The target is a DHHA1 domain-containing protein from Streptococcus.

Target sequence: AMSGIDATFVVSKNTQGYVSISARSRSKINVQRIMENMGGGGHFNLSAAQIKDLTVAEVTRKLNQEIIDEVIKKEEVIVE

Starting antibody Fv, with VH and VL each numbered sequentially: VH: QVQLKQSDAELVKPGASVKISCKASGYTFTRYAMHWVKQKPEQGLDWIGYINAYFGVVKYNEKFKDKVTLTADKSSSTASMHLNSLTSEDSAVYFCKRSYYSDYYWGQGTTLTVSS VL: DILMTQSHKFMSTSVGDRVSITCKASQDILYLLAWYQQKPGRSPKVLIYSADNRYTGVPDRFTGSGSGTDFTLTISNVQSEDLTDYFCQQEYSTHRTFGVGTKLELK

Co-folded model of the target and the binder:
Amino acid sequence: AMSGIDATFVVSKNTQGYVSISARSRSKINVQRIMENMGGGGHFNLSAAQIKDLTVAEVTRKLNQEIIDEVIKKEEVIVE
Amino acid sequence: QVQLKQSDAELVKPGASVKISCKASGYTFTRYAMHWVKQKPEQGLDWIGYINAYFGVVKYNEKFKDKVTLTADKSSSTASMHLNSLTSEDSAVYFCKRSYYSDYYWGQGTTLTVSS
Amino acid sequence: DILMTQSHKFMSTSVGDRVSITCKASQDILYLLAWYQQKPGRSPKVLIYSADNRYTGVPDRFTGSGSGTDFTLTISNVQSEDLTDYFCQQEYSTHRTFGVGTKLELK
Repeated sequence: AMSGIDATFVVSKNTQGYVSISARSRSKINVQRIMENMGGGGHFNLSAAQIKDLTVAEVTRKLNQEIIDEVIKKEEVIVE
Repeated sequence: QVQLKQSDAELVKPGASVKISCKASGYTFTRYAMHWVKQKPEQGLDWIGYINAYFGVVKYNEKFKDKVTLTADKSSSTASMHLNSLTSEDSAVYFCKRSYYSDYYWGQGTTLTVSS
Repeated sequence: DILMTQSHKFMSTSVGDRVSITCKASQDILYLLAWYQQKPGRSPKVLIYSADNRYTGVPDRFTGSGSGTDFTLTISNVQSEDLTDYFCQQEYSTHRTFGVGTKLELK
């Protein structure tokens, strides 16, 4: 599981063999957009995804890339 | 330059099925979810669902889950929407769209007319 | 579902006027609202995203404001090409929802 000041992501494997992500945002990070890119969804501050046929390590790597991309994209908009 | 090019207008009979396609260019097709929207005159717009081509995952508005099937072909960068058991209530303009933060891209729309 | 309400289906105005179109969300959607312009037979064209950010190429006479549940699109110095349809969309949730639109027409 990863935590940041603005958002928390918990990645775990459930008993059905899926990798689950639960995501909660405290303010700035839009976890809904991140989870759509992970094949899930929800609301801005509370979203989830379930992913078949990948390991926790593989899902975590993709998730980290999506988090980085969301942070970079948000910074670009603010600078404008 | 990002472009979403949709298939041509369709005139079909009740009870038939139809496939509406949306070919994406100018970006990595699997990077962003592709959403679909239905627009009827006087009734506004309804979100149909999305497809995530990277994971092969589809999410549907419950209202459309028995009417619509969303697919994607990564090799041709094409998202498709299949509508079954057509009735006059399915007559509408259908759009594909990709939106992420400050980037807003809509297809040109595909008009479906279901008529006896 | 998050209901998006535009209270006026039609609004009358004159070229050169200032008009404000409102959109109300049934729950707090923070700033996650877009405004679209749509001309007959065309795709929606985004004007404003994230409540108050003008999209590239949109004239500065279009201004978005509001947050939470109450949002406003203001058109100053209305031009003849502005006499068309406007609708809002929330992007707070994956299940996107839209206002039914407001048609701006000549007084």

All structures and effects described here come from computational prediction rather than measurement, and real binding may differ.

Suppose we only have budget for variants predicted to improve binding. Does VL L32M qualify?

Prediction: It doesn't; expected binding is flat. Leu32 in CDR-L1 rests against target Phe44, and methionine does the same. Either hydrophobic side chain seems adequate beside that ring, so leucine stays.

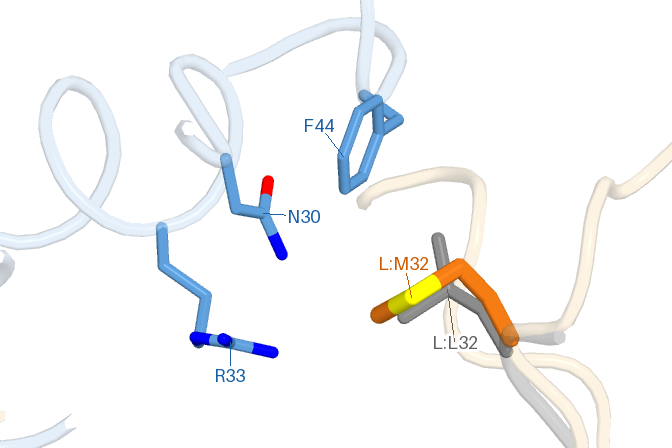
VL L32M is shown with the old side chain in gray, the new one in orange, and target Asn30, Arg33 and Phe44 in blue. Throughout, dashed lines are the polar contacts of just the one model drawn; the text goes by what most predictions agree on, which may be fewer bonds.

Is the VL Y92F variant a poorer binder than the starting design?

Prediction: No, it is modelled as equivalent. Tyr92 in CDR-L3 packs against target His43 and Phe44, makes a backbone-to-backbone hydrogen bond with Phe44, and hydrogen-bonds to target Asn45. Phenylalanine, lacking the hydroxyl, keeps everything except the Asn45 bond, which therefore appears to contribute little. The swap is not kept.

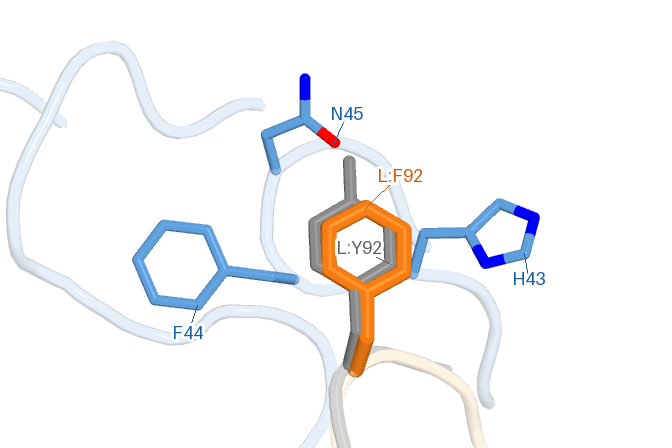
VL Y92F is shown beside target His43, Phe44 and Asn45.

What happens to binding when the binder carries VL Y49M?

Prediction: Binding probably stays level. This framework position only grazes target Val77, whether it holds tyrosine or methionine. The bond from VL Tyr92 to target Asn45 also disappears, again at no evident cost. The starting design stands.

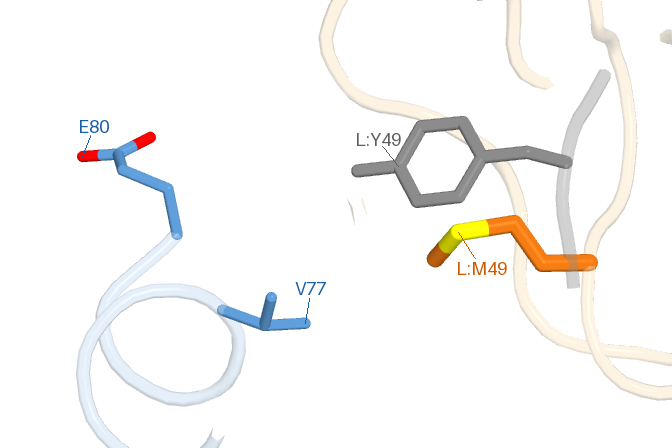
VL Y49M is shown near target Val77 and Glu80.

Does VH R31K + VL L32F earn a place in our budget?

Prediction: It doesn't; computed binding goes down, and both swaps are dropped. Beforehand, Arg31 in CDR-H1 forms salt bridges with target Glu66 and Asp69, while VL Leu32 lies against target Phe44. The variant cannot be placed reliably on the target, so its contacts are unknown. Lysine may span two carboxylates less well than arginine, or phenylalanine may crowd its neighbours, but this round cannot separate the two swaps.

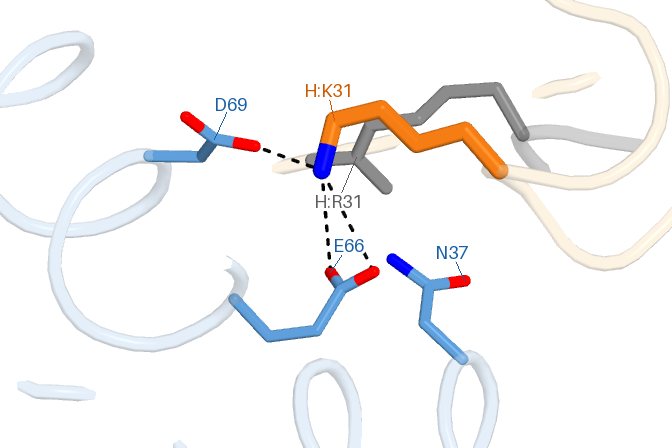
VH R31K is shown with target Asn37, Glu66 and Asp69.

Is VL Y31W + S93N a poorer binder than the best design so far?

Prediction: No, an equivalent binder is expected. Tyr31 in CDR-L1 only brushes target Lys28 and Phe44, whereas the larger tryptophan packs against both. In CDR-L3, Asn93 leans on target His43 as serine does, and VL Tyr92 loses its bond to target Asn45. The extra packing brings no net gain, and neither swap is kept.

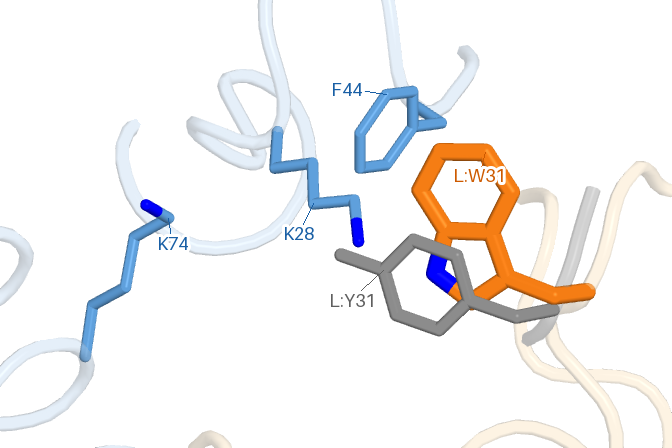
VL Y31W is shown with target Lys28, Phe44 and Lys74.

What does VH K59T do to binding?

Prediction: Binding probably improves. Lys59 in CDR-H2 lies against target Gly40, while the shorter threonine makes no lasting target contact. Meanwhile VH Tyr50 gains a hydrogen bond to the backbone of target Gly39, and VL Glu91 loses its backbone bond to target Gln32. Removing a long, charged side chain may let this glycine-rich target loop settle more comfortably. The variant becomes the best design so far.

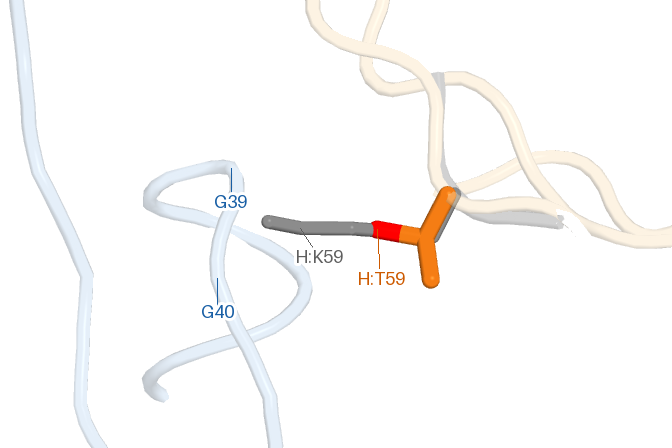
VH K59T is shown next to target Gly39 and Gly40.

If we pay only for predicted gains, does adding VH A33P qualify?

Prediction: It qualifies; modelled binding goes up. Ala33 in CDR-H1 hardly reaches target Glu36 and Asn37, but proline packs against Glu36, and the backbone bond from VL Glu91 to target Gln32 returns. The ring plausibly fills a small gap and may also stiffen the binder's loop. Pro33 joins Thr59 in VH.

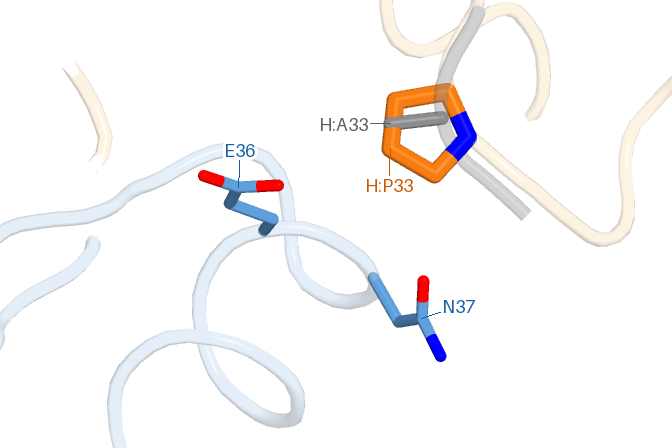
VH A33P is shown beside target Glu36 and Asn37.

Does VL Y92G make a poorer binder than the best design so far?

Prediction: No, it is predicted to make a better one, and we carry it forward. Glycine gives up tyrosine's packing against target His43 and Phe44 and its bond to target Asn45, yet preserves the backbone bond with Phe44. Elsewhere, VL Tyr31 now packs against target Lys28 and the VL Ser93 backbone bonds to target Gln32, although VH His35 loses its bond to target Glu36. Since phenylalanine here makes little difference, the benefit may come from shedding the ring or from glycine's backbone freedom, either of which could let CDR-L3 fit more closely.

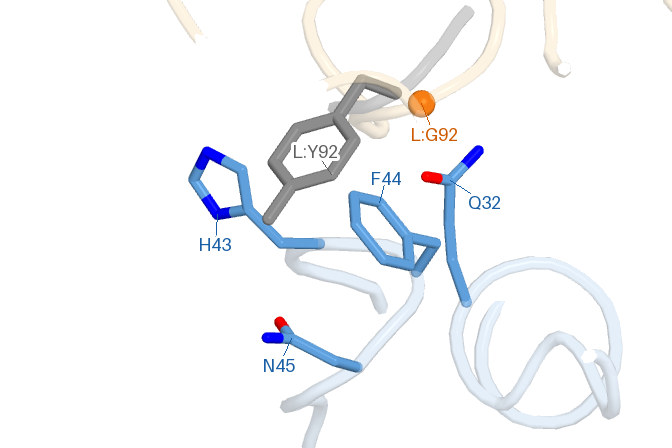
VL Y92G is shown with target Gln32, His43, Phe44 and Asn45.

What happens when the binder carries VL R96E?

Prediction: Binding probably deteriorates. Arg96 in CDR-L3 forms a salt bridge with target Glu36. Glutamate finds no stable partner, and the backbone bond from VL Glu91 to target Gln32 is lost as well. The likely cause is that an attractive charge pair gives way to two acids that repel. Arginine stays.

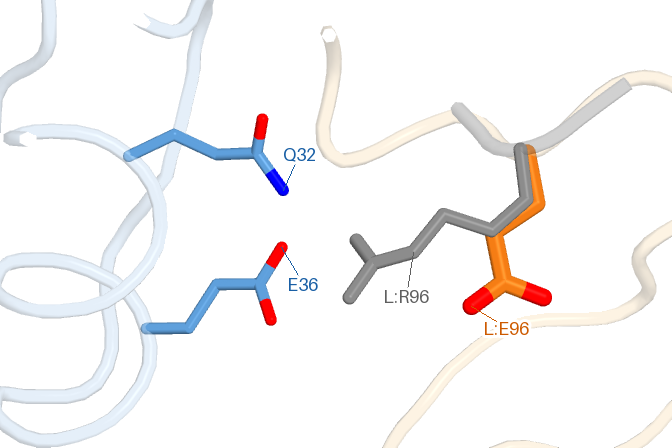
VL R96E is shown with target Gln32 and Glu36.

Is VH Y100K worth a share of the budget?

Prediction: It isn't; expected binding is flat. Tyr100 in CDR-H3 packs against target Arg33 and Lys73 and hydrogen-bonds to target Glu70. Lysine merely skims target Asn37, Glu66 and Asp69. VH Tyr101 also loses its packing with target Lys74 and Val77, and VL Glu91 its bond to target Gln32. The contacts do not explain why these losses cost so little. We keep tyrosine.

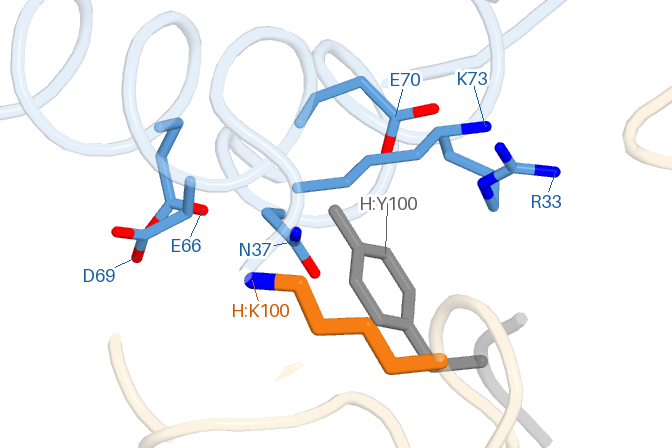
VH Y100K is shown among target Arg33, Asn37, Glu66, Asp69, Glu70 and Lys73.

Is VL S93N, on its own, a poorer binder than the best design so far?

Prediction: No, it is computed to be equivalent. At this CDR-L3 position, both residues pack against target His43 and bond through their backbone to target Gln32. A backbone bond needs no particular side chain, which may be why either small polar residue serves. Serine remains.

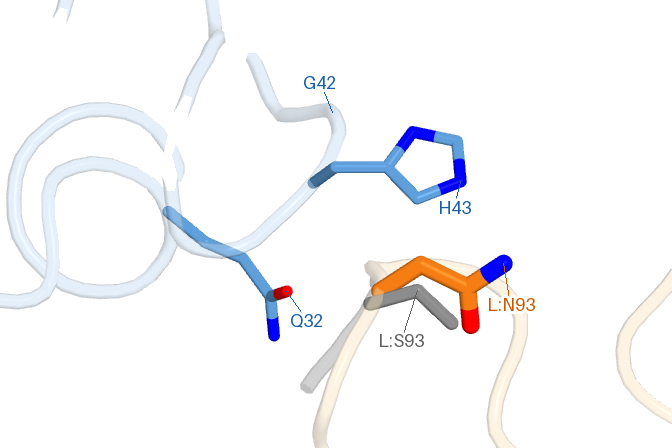
VL S93N is shown beside target Gln32, Gly42 and His43.

How does binding respond to VL E91D?

Prediction: It probably stays level. Glu91 in CDR-L3 also reaches target Gln32 through its backbone. Aspartate preserves that bond and the negative charge, so shortening the side chain seems to matter little. The design is unchanged.

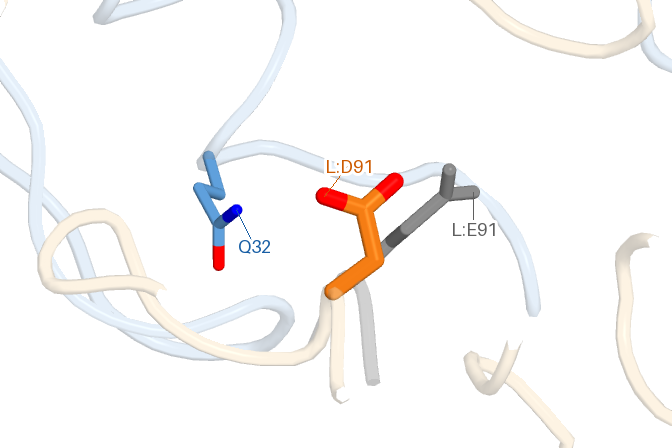
VL E91D is shown with target Gln32.

Our budget still covers only predicted improvements. Does VL L30S qualify?

Prediction: It qualifies; computed binding goes up. Leu30 in CDR-L1 sits against target Phe44, and so does serine, so the contacts alone do not account for the gain. Perhaps a small polar group is easier to accommodate there than a branched hydrophobic one. VL Ser30 enters the best design so far.

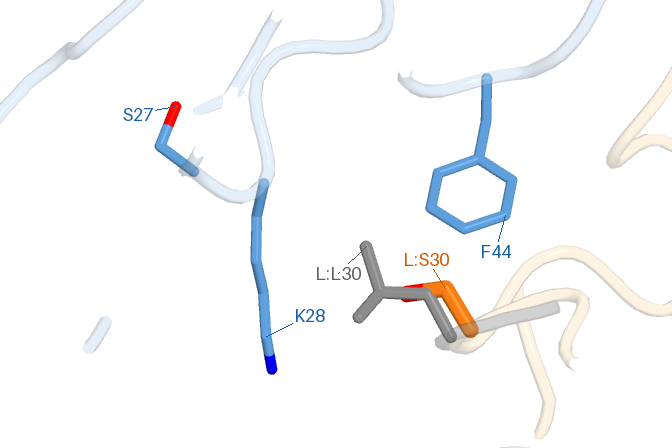
VL L30S is shown near target Ser27, Lys28 and Phe44.

Is the VH Y101D variant a poorer binder than that design?

Prediction: No, the two are modelled as equivalent. Tyr101 in CDR-H3 spreads across target Arg33, Glu70, Lys73, Lys74 and Val77, hydrogen-bonding to the first two. Aspartate contacts only target Arg33, but forms a salt bridge with it. That charge pair may offset the lost packing. The swap is not adopted.

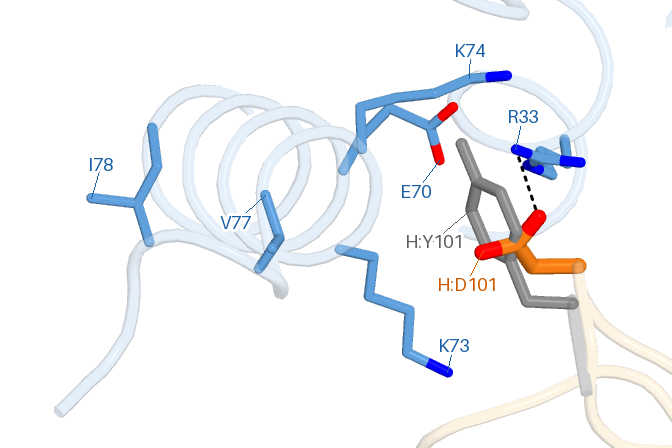
VH Y101D is shown with target Arg33, Glu70, Lys73, Lys74 and Val77.

What happens to binding with VH Y100E?

Prediction: It probably holds level. Glutamate trades tyrosine's packing and its bond to target Glu70 for a salt bridge with target Lys73, while VH Tyr101 loses its hydrogen bond to target Arg33. With tyrosine, lysine and glutamate faring alike, this CDR-H3 position appears to demand neither a ring nor a particular charge. Tyrosine stays.

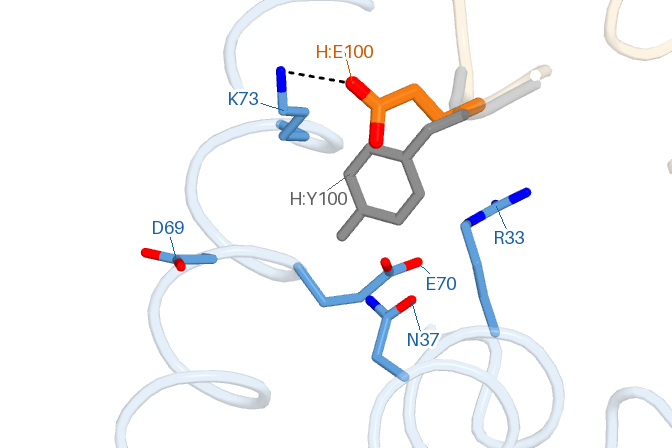
VH Y100E is shown with target Arg33, Glu70 and Lys73.

Would VH Y101I + VL Y31E qualify for our budget?

Prediction: It would; expected binding goes up, and both swaps are kept. In CDR-H3, Ile101 still packs against target Arg33, Glu70, Lys73 and Lys74, but lacks tyrosine's hydrogen bonds and its contact with target Val77. Neighbouring VH Tyr100 gains a bond to the backbone of target Glu70. In CDR-L1, Tyr31 by now packs against target Lys28 and Ile78 and bonds to the Lys28 backbone, whereas glutamate has no persistent contact. Isoleucine may suit the hydrocarbon stems of the target's charged side chains, and glutamate may feel a distant attraction to its lysines. Neither swap is tried alone, so the credit belongs to the pair.

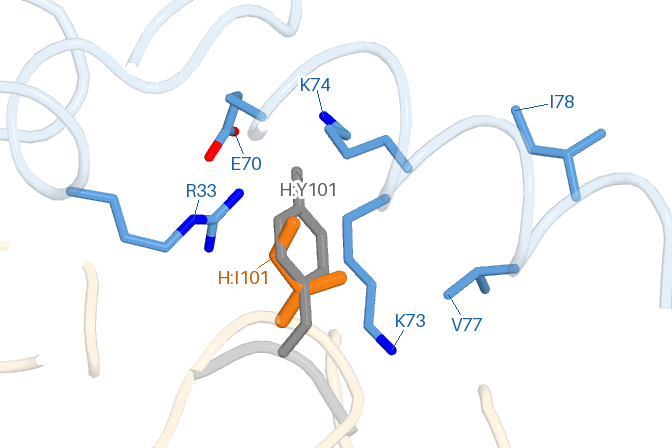
VH Y101I is shown among target Arg33, Glu70, Lys73, Lys74, Val77 and Ile78.

Is VH N52Q a poorer binder than the best design so far?

Prediction: No, it is predicted to be equivalent. Asn52 in CDR-H2 hydrogen-bonds to the backbones of target Glu36 and Asn37 and rests on target Gly39. The longer glutamine loses the Glu36 bond but keeps the rest, and both it and VH Pro33 gain packing against target Asn37. These changes seem to cancel, and asparagine stays.

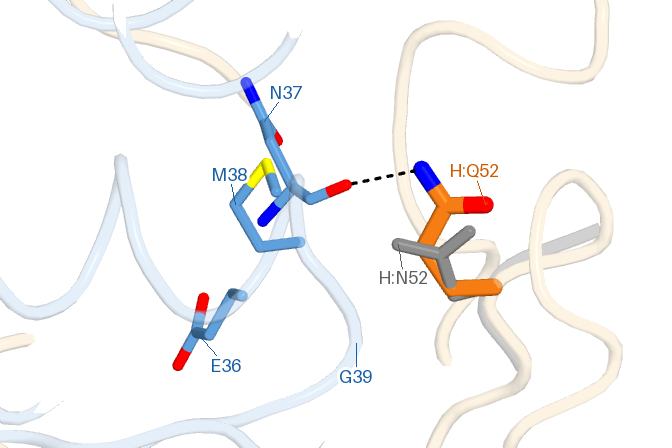
VH N52Q is shown beside target Glu36, Asn37, Met38 and Gly39.

The best design overall carries VH A33P + K59T + Y101I and VL L30S + Y31E + Y92G. It is predicted to be a far better binder than the start, with a confidently modelled interface.

Final sequence: VH: QVQLKQSDAELVKPGASVKISCKASGYTFTRYPMHWVKQKPEQGLDWIGYINAYFGVVTYNEKFKDKVTLTADKSSSTASMHLNSLTSEDSAVYFCKRSYISDYYWGQGTTLTVSS VL: DILMTQSHKFMSTSVGDRVSITCKASQDISELLAWYQQKPGRSPKVLIYSADNRYTGVPDRFTGSGSGTDFTLTISNVQSEDLTDYFCQQEGSTHRTFGVGTKLELK

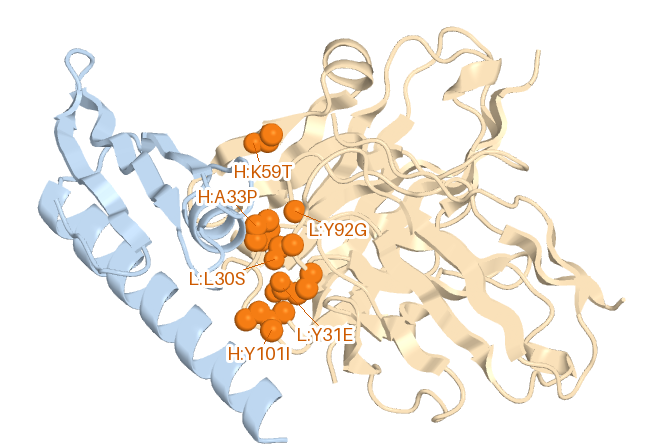
The whole final complex is shown with the target in pale blue, the binder in pale orange, and the side chains that differ from the start as orange spheres.

So what does this target want from a binder? Along its helices, the predictions favor complementary charges: VL Arg96 for target Glu36, VH Arg31 for target Glu66 and Asp69, and VH Asp103 for target Lys73, though only the first pairing is probed by a single swap. They also favor proline at VH 33, packed against target Glu36. VH 100 and 101 tolerate varied chemistry, with isoleucine at 101 favored in company with VL Glu31. VH Tyr50 and VL Thr94 supply hydrogen bonds, and VH Phe55 covers the hydrophobic target residues Met38, Ile51 and Leu54, but no round tests alternatives to them.

Along the target loop from Gly39 to Phe44, the predictions favor small residues: threonine at VH 59, serine at VL 30 and glycine at VL 92, with the backbone bonds of CDR-L3 preserved. Extra bulk near target Phe44 shows no predicted benefit. The changes they argue against are an acid at VL 96 and the combination VH R31K + VL L32F.